# Working through a nanobody interface with a DtxR-type protein

The target is an archaeal protein containing a DtxR-type helix-turn-helix domain.

Target sequence: MRKAKDYLLTIYTLQRKYKVARVRDVANYLGLTKAAVTITVKGLVRRGLVKHERYSYIELTPQGESLAVPLYTSAQRLAAIFRELGMSSAIARSTAEYIVVSAPGNVLSQFLTALEAFKKGG

Starting nanobody: QVQLQESGGGLVQAGGSLRLSCAASGYISSSDAMGWYRQAPGKEREFVAAIYPFVPSRYADSVKGRFTISRDNAKNTVYLQMNSLKPEDTAVYYCAALDLDGGLSVYWGQGTQVTVSS

Predicted structure:
């Protein structure tokens, strides 16, 4: 569950930065072996969230991308707030990503709403 | 388990409008997302629009400004208002429920045919 969110977020992020997501890039990003990544990606293929043929890039399916977008958008918004609060860009990004993949959507929604309201008020 | 039923498809002339509805039976959290996808003969299913509880709605570039997704949580229904229809919008349109909270499951409707004649 959190593992699948981590993978969808990472694949989408790599596609935004480098246009492509390879198994080795995902492994490096997450600090995992290529073998562990391959096993998890096969599970995501079976669930219809990604496509991956041998020797090719990992691609999000339309529905997989639809699941990845709110994770990515929320992480970008949260990291921006953390930078405004004085966190370094690297720590802001890693902290934001951790929260986004760990929190249920309703919790994340309320958290972002509260933080944005706090910024305005004070 | 969620069941989704699309309605509102049909034959329409280019430039016309249709409103698709997708009624859900079973549990759908207000924190779930809903989406519309379409598939033309011989092509892969493609994204059309998605409505999210805490980020802005998304649209495919090909439909921006013409299509509007909306949601009535009291009726457990999502809508797709399709204006200025073009022959290239001809497809089977599928509703989907997107579980954001944990399972990352995708629940599909049966599809409704939209045909836009020139």
């Amino acid at each position: 569950m959190r593992k699948a969110k981590d993978y969808l977020l990472t694949i989408y992020t790599l596609q935004r930065k480098y246009k492509v997501a390879r198994v080795r890039d995902v492994a490096n990003y997450l600090g995992l072996t290529k073998a562990a990544v391959t096993i998890t990606v096969k599970g995501l293929v079976r669930r219809g969230l990604v496509k991956h043929e041998r020797y090719s890039y990992i691609e999000l399916t339309p529905q997989g991308e639809s699941l990845a977008v709110p994770l990515y958008t929320s992480a970008q918004r949260l990291a921006a707030i953390f930078r405004e609060l004085g966190m370094s860009s690297a720590i802001a990004r890693s902290t934001a990503e951790y929260i986004v993949v760990s929190a249920p959507g309703n919790v994340l929604s309320q958290f972002l709403t509260a933080l944005e309201a706090f910024k305005k008020g004070g | 388990q969620v069941q989704l039923q699309e309605s509102g498809g049909g034959l329409v002339q280019a430039g016309g409008s249709l409103r698709l509805s997708c009624a859900a039976s079973g549990y759908i959290s207000s924190s779930d997302a809903m989406g519309w996808y379409r598939q033309a003969p011989g092509k892969e299913r493609e994204f059309v629009a998605a409505i999210y509880p805490f980020v802005p709605s998304r649209y495919a570039d090909s439909v921006k400004g013409r299509f509007t997704i909306s949601r009535d949580n009291a009726k457990n229904t999502v809508y797709l208002q399709m204006n200025s229809l073009k022959p290239e919008d001809t497809a089977v349109y599928y509703c989907a429920a997107l579980d954001l909270d944990g399972g990352l499951s995708v629940y599909w409707g049966q599809g409704t045919q939209v045909t836009v004649s020139s």

The site is mostly helical and includes target K5, R47, and parts of P62 to R77 and A103 to S109. Numbering is sequential along each chain, with no antibody scheme. All structures and effects on binding are computational predictions, not measurements.

## Step 1

What follows from D to N at binder position 32 (CDR1) and G to D at 103 (CDR3)?

Predicted affinity rises, and this design becomes the parent, the base for further replacements. Position 32 still has no steady contact, and position 103 keeps its backbone hydrogen bond to target R47. An acid near arginine may help, but the contacts do not explain the gain.

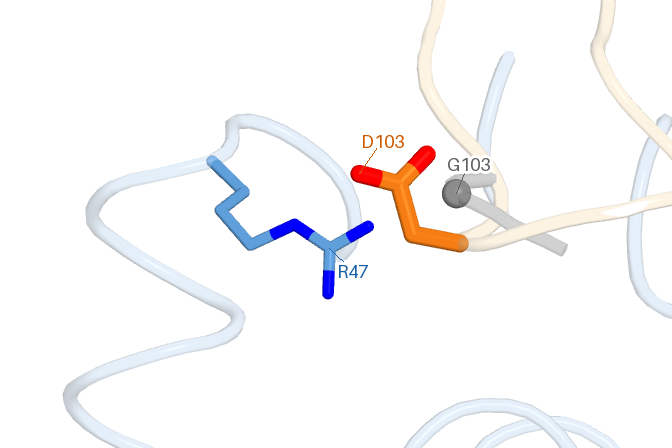
G to D at 103, with the old residue gray, the new orange and target R47 blue. The close-ups each come from a single predicted structure, whose polar contacts are dashed; some don't hold up in repeat predictions, and the text doesn't count them.

## Step 2

How does CDR3 take L to F at position 98, D to N at 101 and L to P at 104?

The modelled interaction gets stronger, and all three carry forward. The pose shifts: F98 reaches target Q63 and S66 as well as L67, N101 rests against target N106, and binder P104 adds target L8. Fuller packing plausibly helps, though no replacement is isolated.

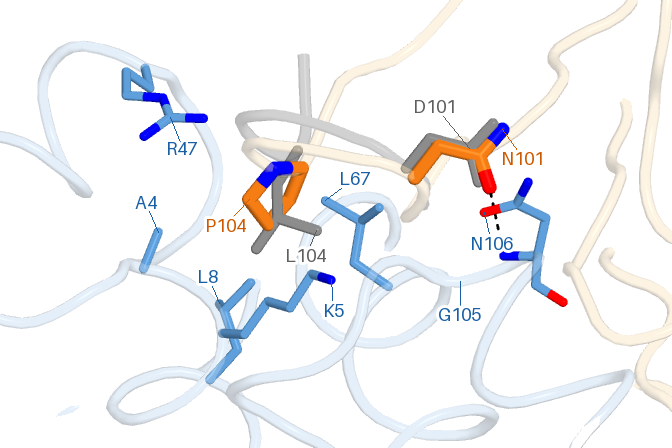
L to P at 104 and D to N at 101, with target L8, R47 and N106.

## Step 3

What about Y to N at position 52 (CDR2) and P to R at 104?

Predicted affinity falls sharply. In the parent, Y52 lies against target S66, V69 and P70, and binder P104 against target A4, K5, L8 and L67. Polar replacements may suit these largely nonpolar patches poorly, but the variant cannot be placed reliably.

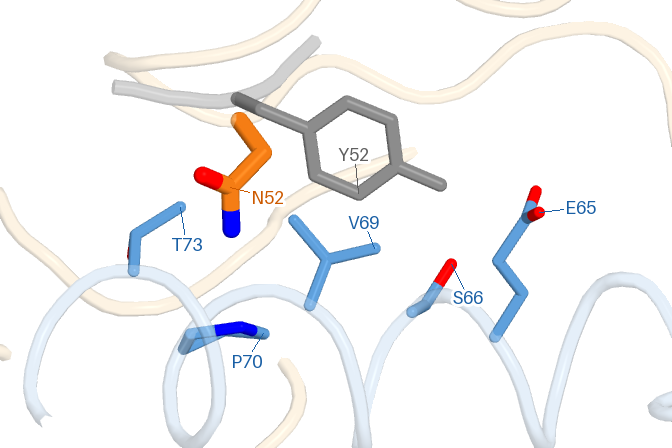
Y to N at 52, with target S66, V69 and P70.

## Step 4

How do S to I at position 31, P to K at 53 and P to G at 56 fare?

The modelled interaction gets much weaker. The old residues touch the target lightly at most, and the new ones make no steady contact. Removing both prolines may loosen CDR2.

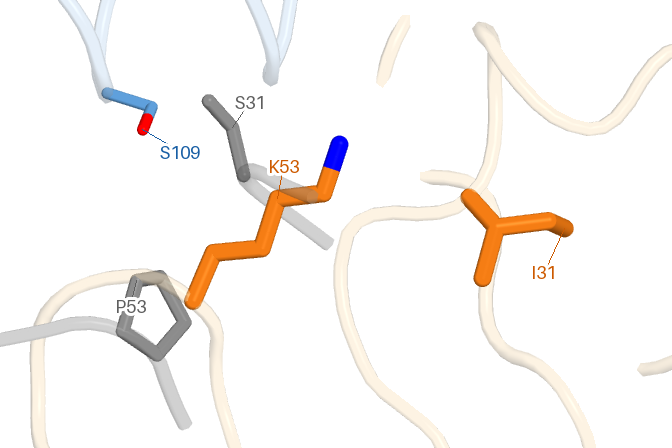
S to I at 31 and P to K at 53, with target S109 and the parent overlaid.

## Step 5

What if P to K at position 53 accompanies S to T at 105 and V to I at 106?

Predicted affinity falls. Where the parent only grazes the surface, K53 hydrogen-bonds to target S109 and T113, and I106 meets target Q63 and L67. T105 remains peripheral. Lost packing by binder Y27, A33 and F47 may outweigh the gains.

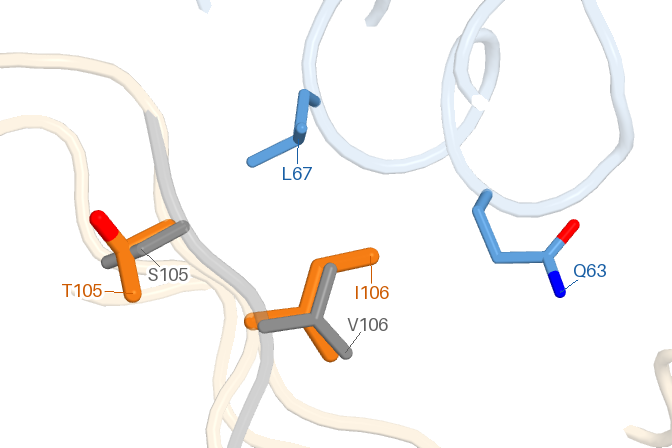
V to I at 106 and S to T at 105, with target Q63 and L67.

## Step 6

What comes of Y to H at position 52 and F to L at 54?

A large fall in predicted affinity follows. H52 keeps target P70 but loses V69 and the S66 hydrogen bond. L54 exchanges packing against target R77 for a backbone hydrogen bond and contact with target S109. The smaller side chains probably cover this helix less well.

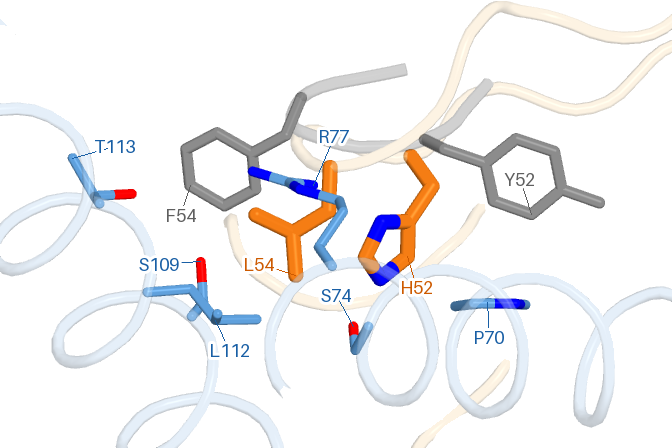
Y to H at 52 and F to L at 54, with target P70 and R77 and the parent overlaid.

## Step 7

And Y to H at position 27, S to R at 31 and F to L at 54?

The modelled interaction becomes far weaker. H27 loses target N106, although R31 reaches target Q110 and L54 meets target R77 and S109. Losing either original ring could be responsible.

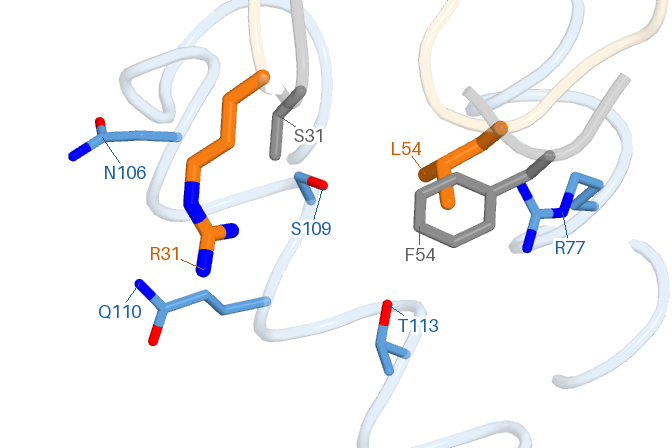
F to L at 54 and S to R at 31, with target R77 and Q110 and the parent overlaid.

## Step 8

What do F to Y at position 54 and L to S at 100 do?

They lower predicted affinity. Y54 adds a hydrogen bond to target R77. S100 bonds to the backbone of target L67 but stops packing against target K5 and L67. The polar bonds may not repay the lost nonpolar contact.

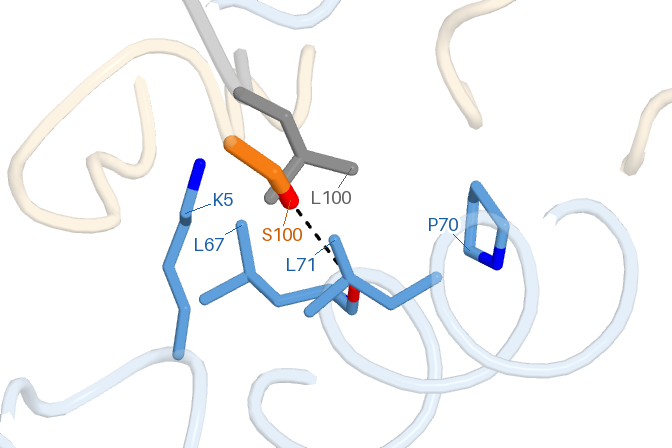
L to S at 100, with target K5, L67, P70 and L71.

## Step 9

How about Y to L at position 27, F to H at 54 and D to Y at 103?

Predicted affinity falls steeply. H54 gains hydrogen bonds to target S109, but L27 loses target N106. Y103 packs against target R47 without the salt bridge D103 makes in the parent, a plausible cost.

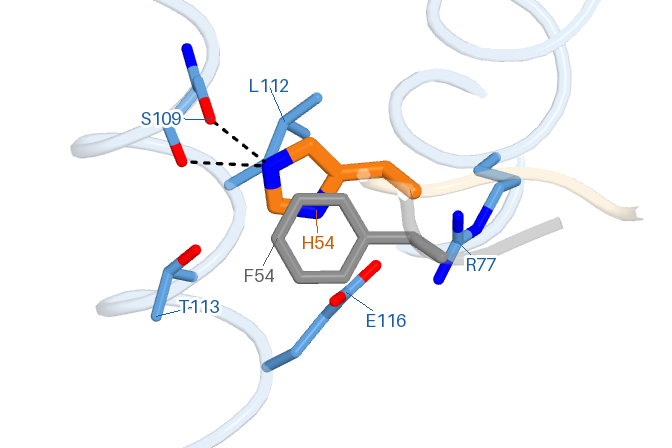
F to H at 54, with target R77, S109 and L112 and the parent overlaid.

## Step 10

What results from A to G at position 33, F to Y at 98 and G to E at 102?

The modelled interaction gets weaker. In a shifted pose, G33 loses target S66, while Y98 hydrogen-bonds to that serine but leaves target Q63. Position 102 still only brushes target K5. Reduced packing may be the cause.

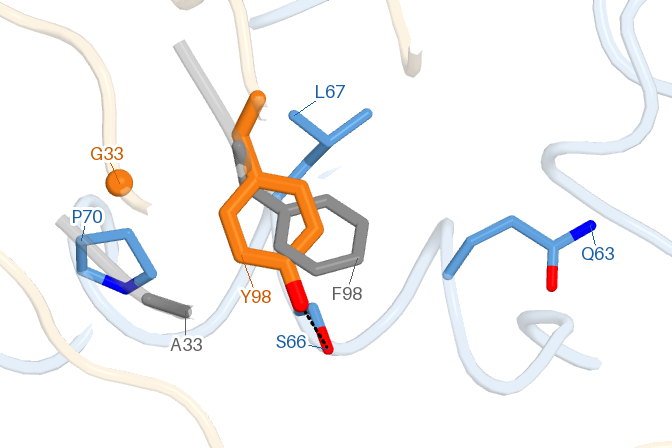
F to Y at 98 and A to G at 33, with target Q63, S66 and L67.

## Step 11

What happens with Y to G at position 52, F to Y at 54 and G to S at 102?

Predicted affinity falls a long way. Glycine keeps none of Y52's contacts, and Y54's new hydrogen bonds to target R77 and S109 apparently cannot compensate. S102 stays marginal.

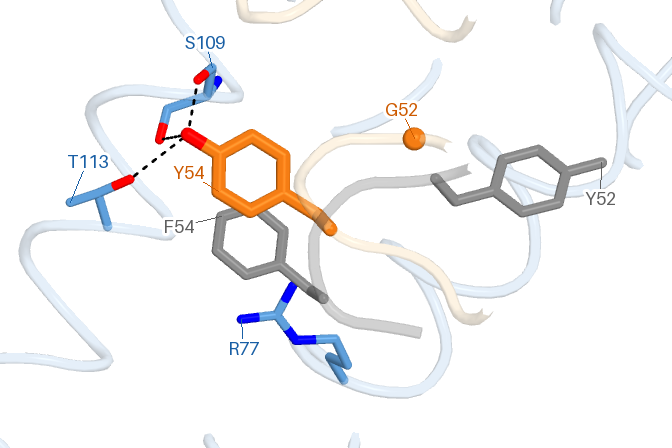
F to Y at 54 and Y to G at 52, with target R77 and S109 and the parent overlaid.

## Step 12

How do S to I at position 31, V to A at 55 and V to I at 106 combine?

Predicted affinity rises, giving a new parent. Light contacts become packing: I31 against target G105, L108 and S109, and I106 against target Q63. A55 remains peripheral. Added nonpolar bulk probably helps. These isoleucines also appear in steps 4 and 5, which casts suspicion on the K53 those steps share.

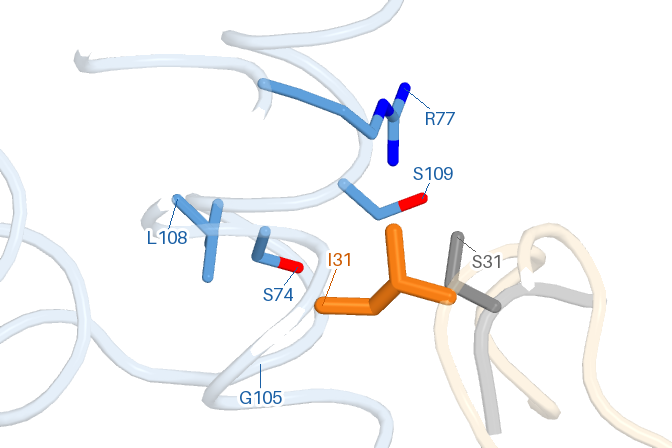
S to I at 31, with target G105, L108 and S109.

## Step 13

What follows Y to W at position 52, R to I at 58 and P to I at 104?

The modelled interaction weakens greatly. Isoleucine cannot reproduce R58's salt bridge to target E65, and two well-packed side chains change shape. With no dependable pose, the cause stays open.

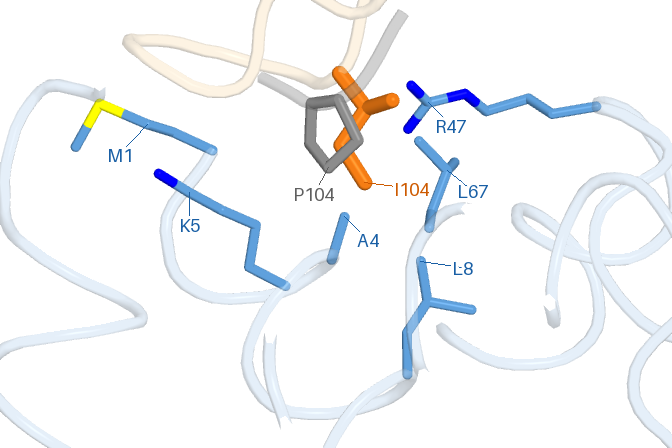
P to I at 104, with target A4, K5, L8 and L67.

## Step 14

What about F to D at position 98, D to N at 99 and L to I at 100?

Predicted affinity drops heavily. D98 only skims the surface F98 covered, I100 loses target L67 and P70, and N99 changes little. A short acid seems a poor substitute for a ring beside leucine.

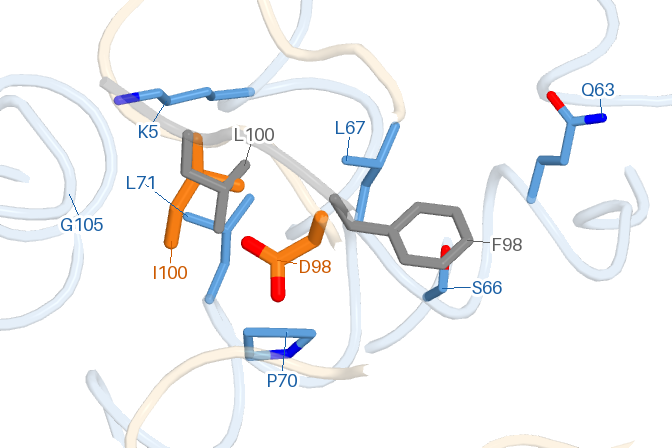
L to I at 100 and F to D at 98, with target Q63, L67 and L71.

## Step 15

How do Y to W at position 27, R to D at 58 and G to H at 102 fare?

The modelled interaction is much weaker. W27 loses target N106, and H102 makes only glancing contact. D58 forfeits the salt bridge to target E65 and may repel it.

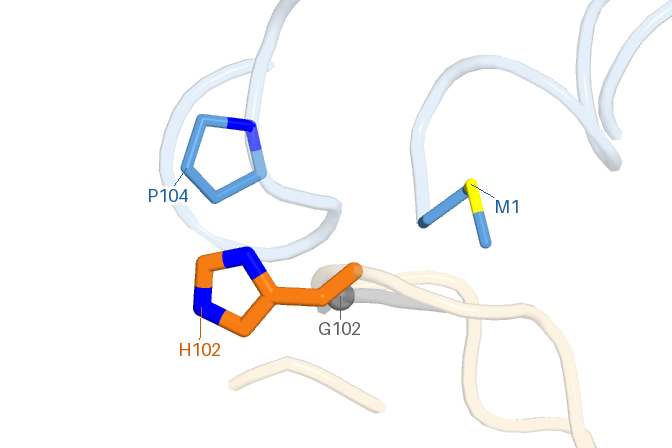
G to H at 102, with target M1 and P104.

## Step 16

What do L to W at position 100 and N to D at 101 bring?

Predicted affinity falls. W100 loses target L67 and P70 and the backbone hydrogen bond to target G105, while D101 trades target N106 for target P104 and G105. Together with the serine and isoleucine variants, this suggests that leucine's shape matters.

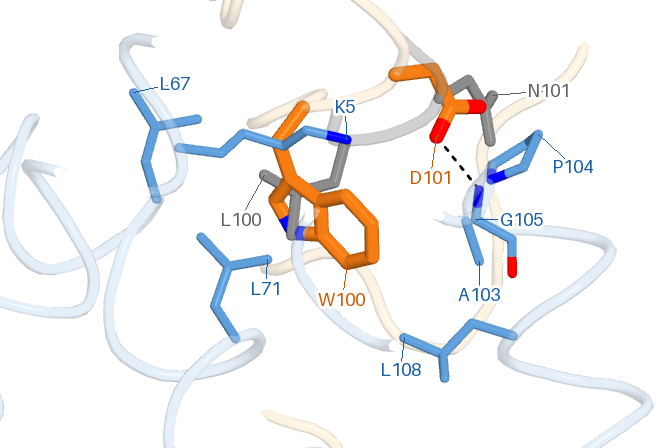
L to W at 100 and N to D at 101, with target K5, L71 and G105.

## What the target wants

The best design comes from step 12, combines the replacements of steps 1, 2 and 12, and has far higher predicted affinity than the start.

Final sequence: QVQLQESGGGLVQAGGSLRLSCAASGYISSINAMGWYRQAPGKEREFVAAIYPFAPSRYADSVKGRFTISRDNAKNTVYLQMNSLKPEDTAVYYCAAFDLNGDPSIYWGQGTQVTVSS

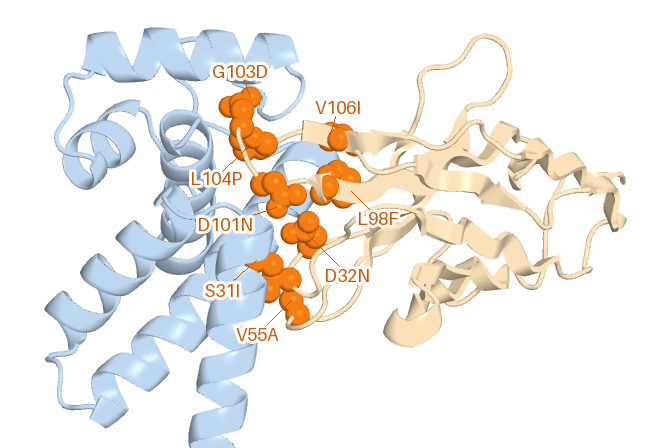
The final complex, with the target pale blue, the binder pale orange and changed side chains as orange spheres.

The predictions favor a binder with aromatic Y52 and F98 along the target's Q63 to P70 stretch, L100 against target L67, P70 and L71, and a compact proline at 104 beside target A4 and L8. Around these, they favor F54 on target R77, Y27 and neutral N101 on target N106, nonpolar I31 on target L108, and I106 on target Q63. Complementary charges complete the interface: R58 for target E65, and D103 for target R47.

They disfavor shrinking the aromatics, putting polar side chains at 98, 100 or 104, breaking either salt bridge, and replacing the CDR2 prolines. Because replacements come in groups, each preference is an inference, but the predictions repeatedly favor keeping close packing over trading it for hydrogen bonds.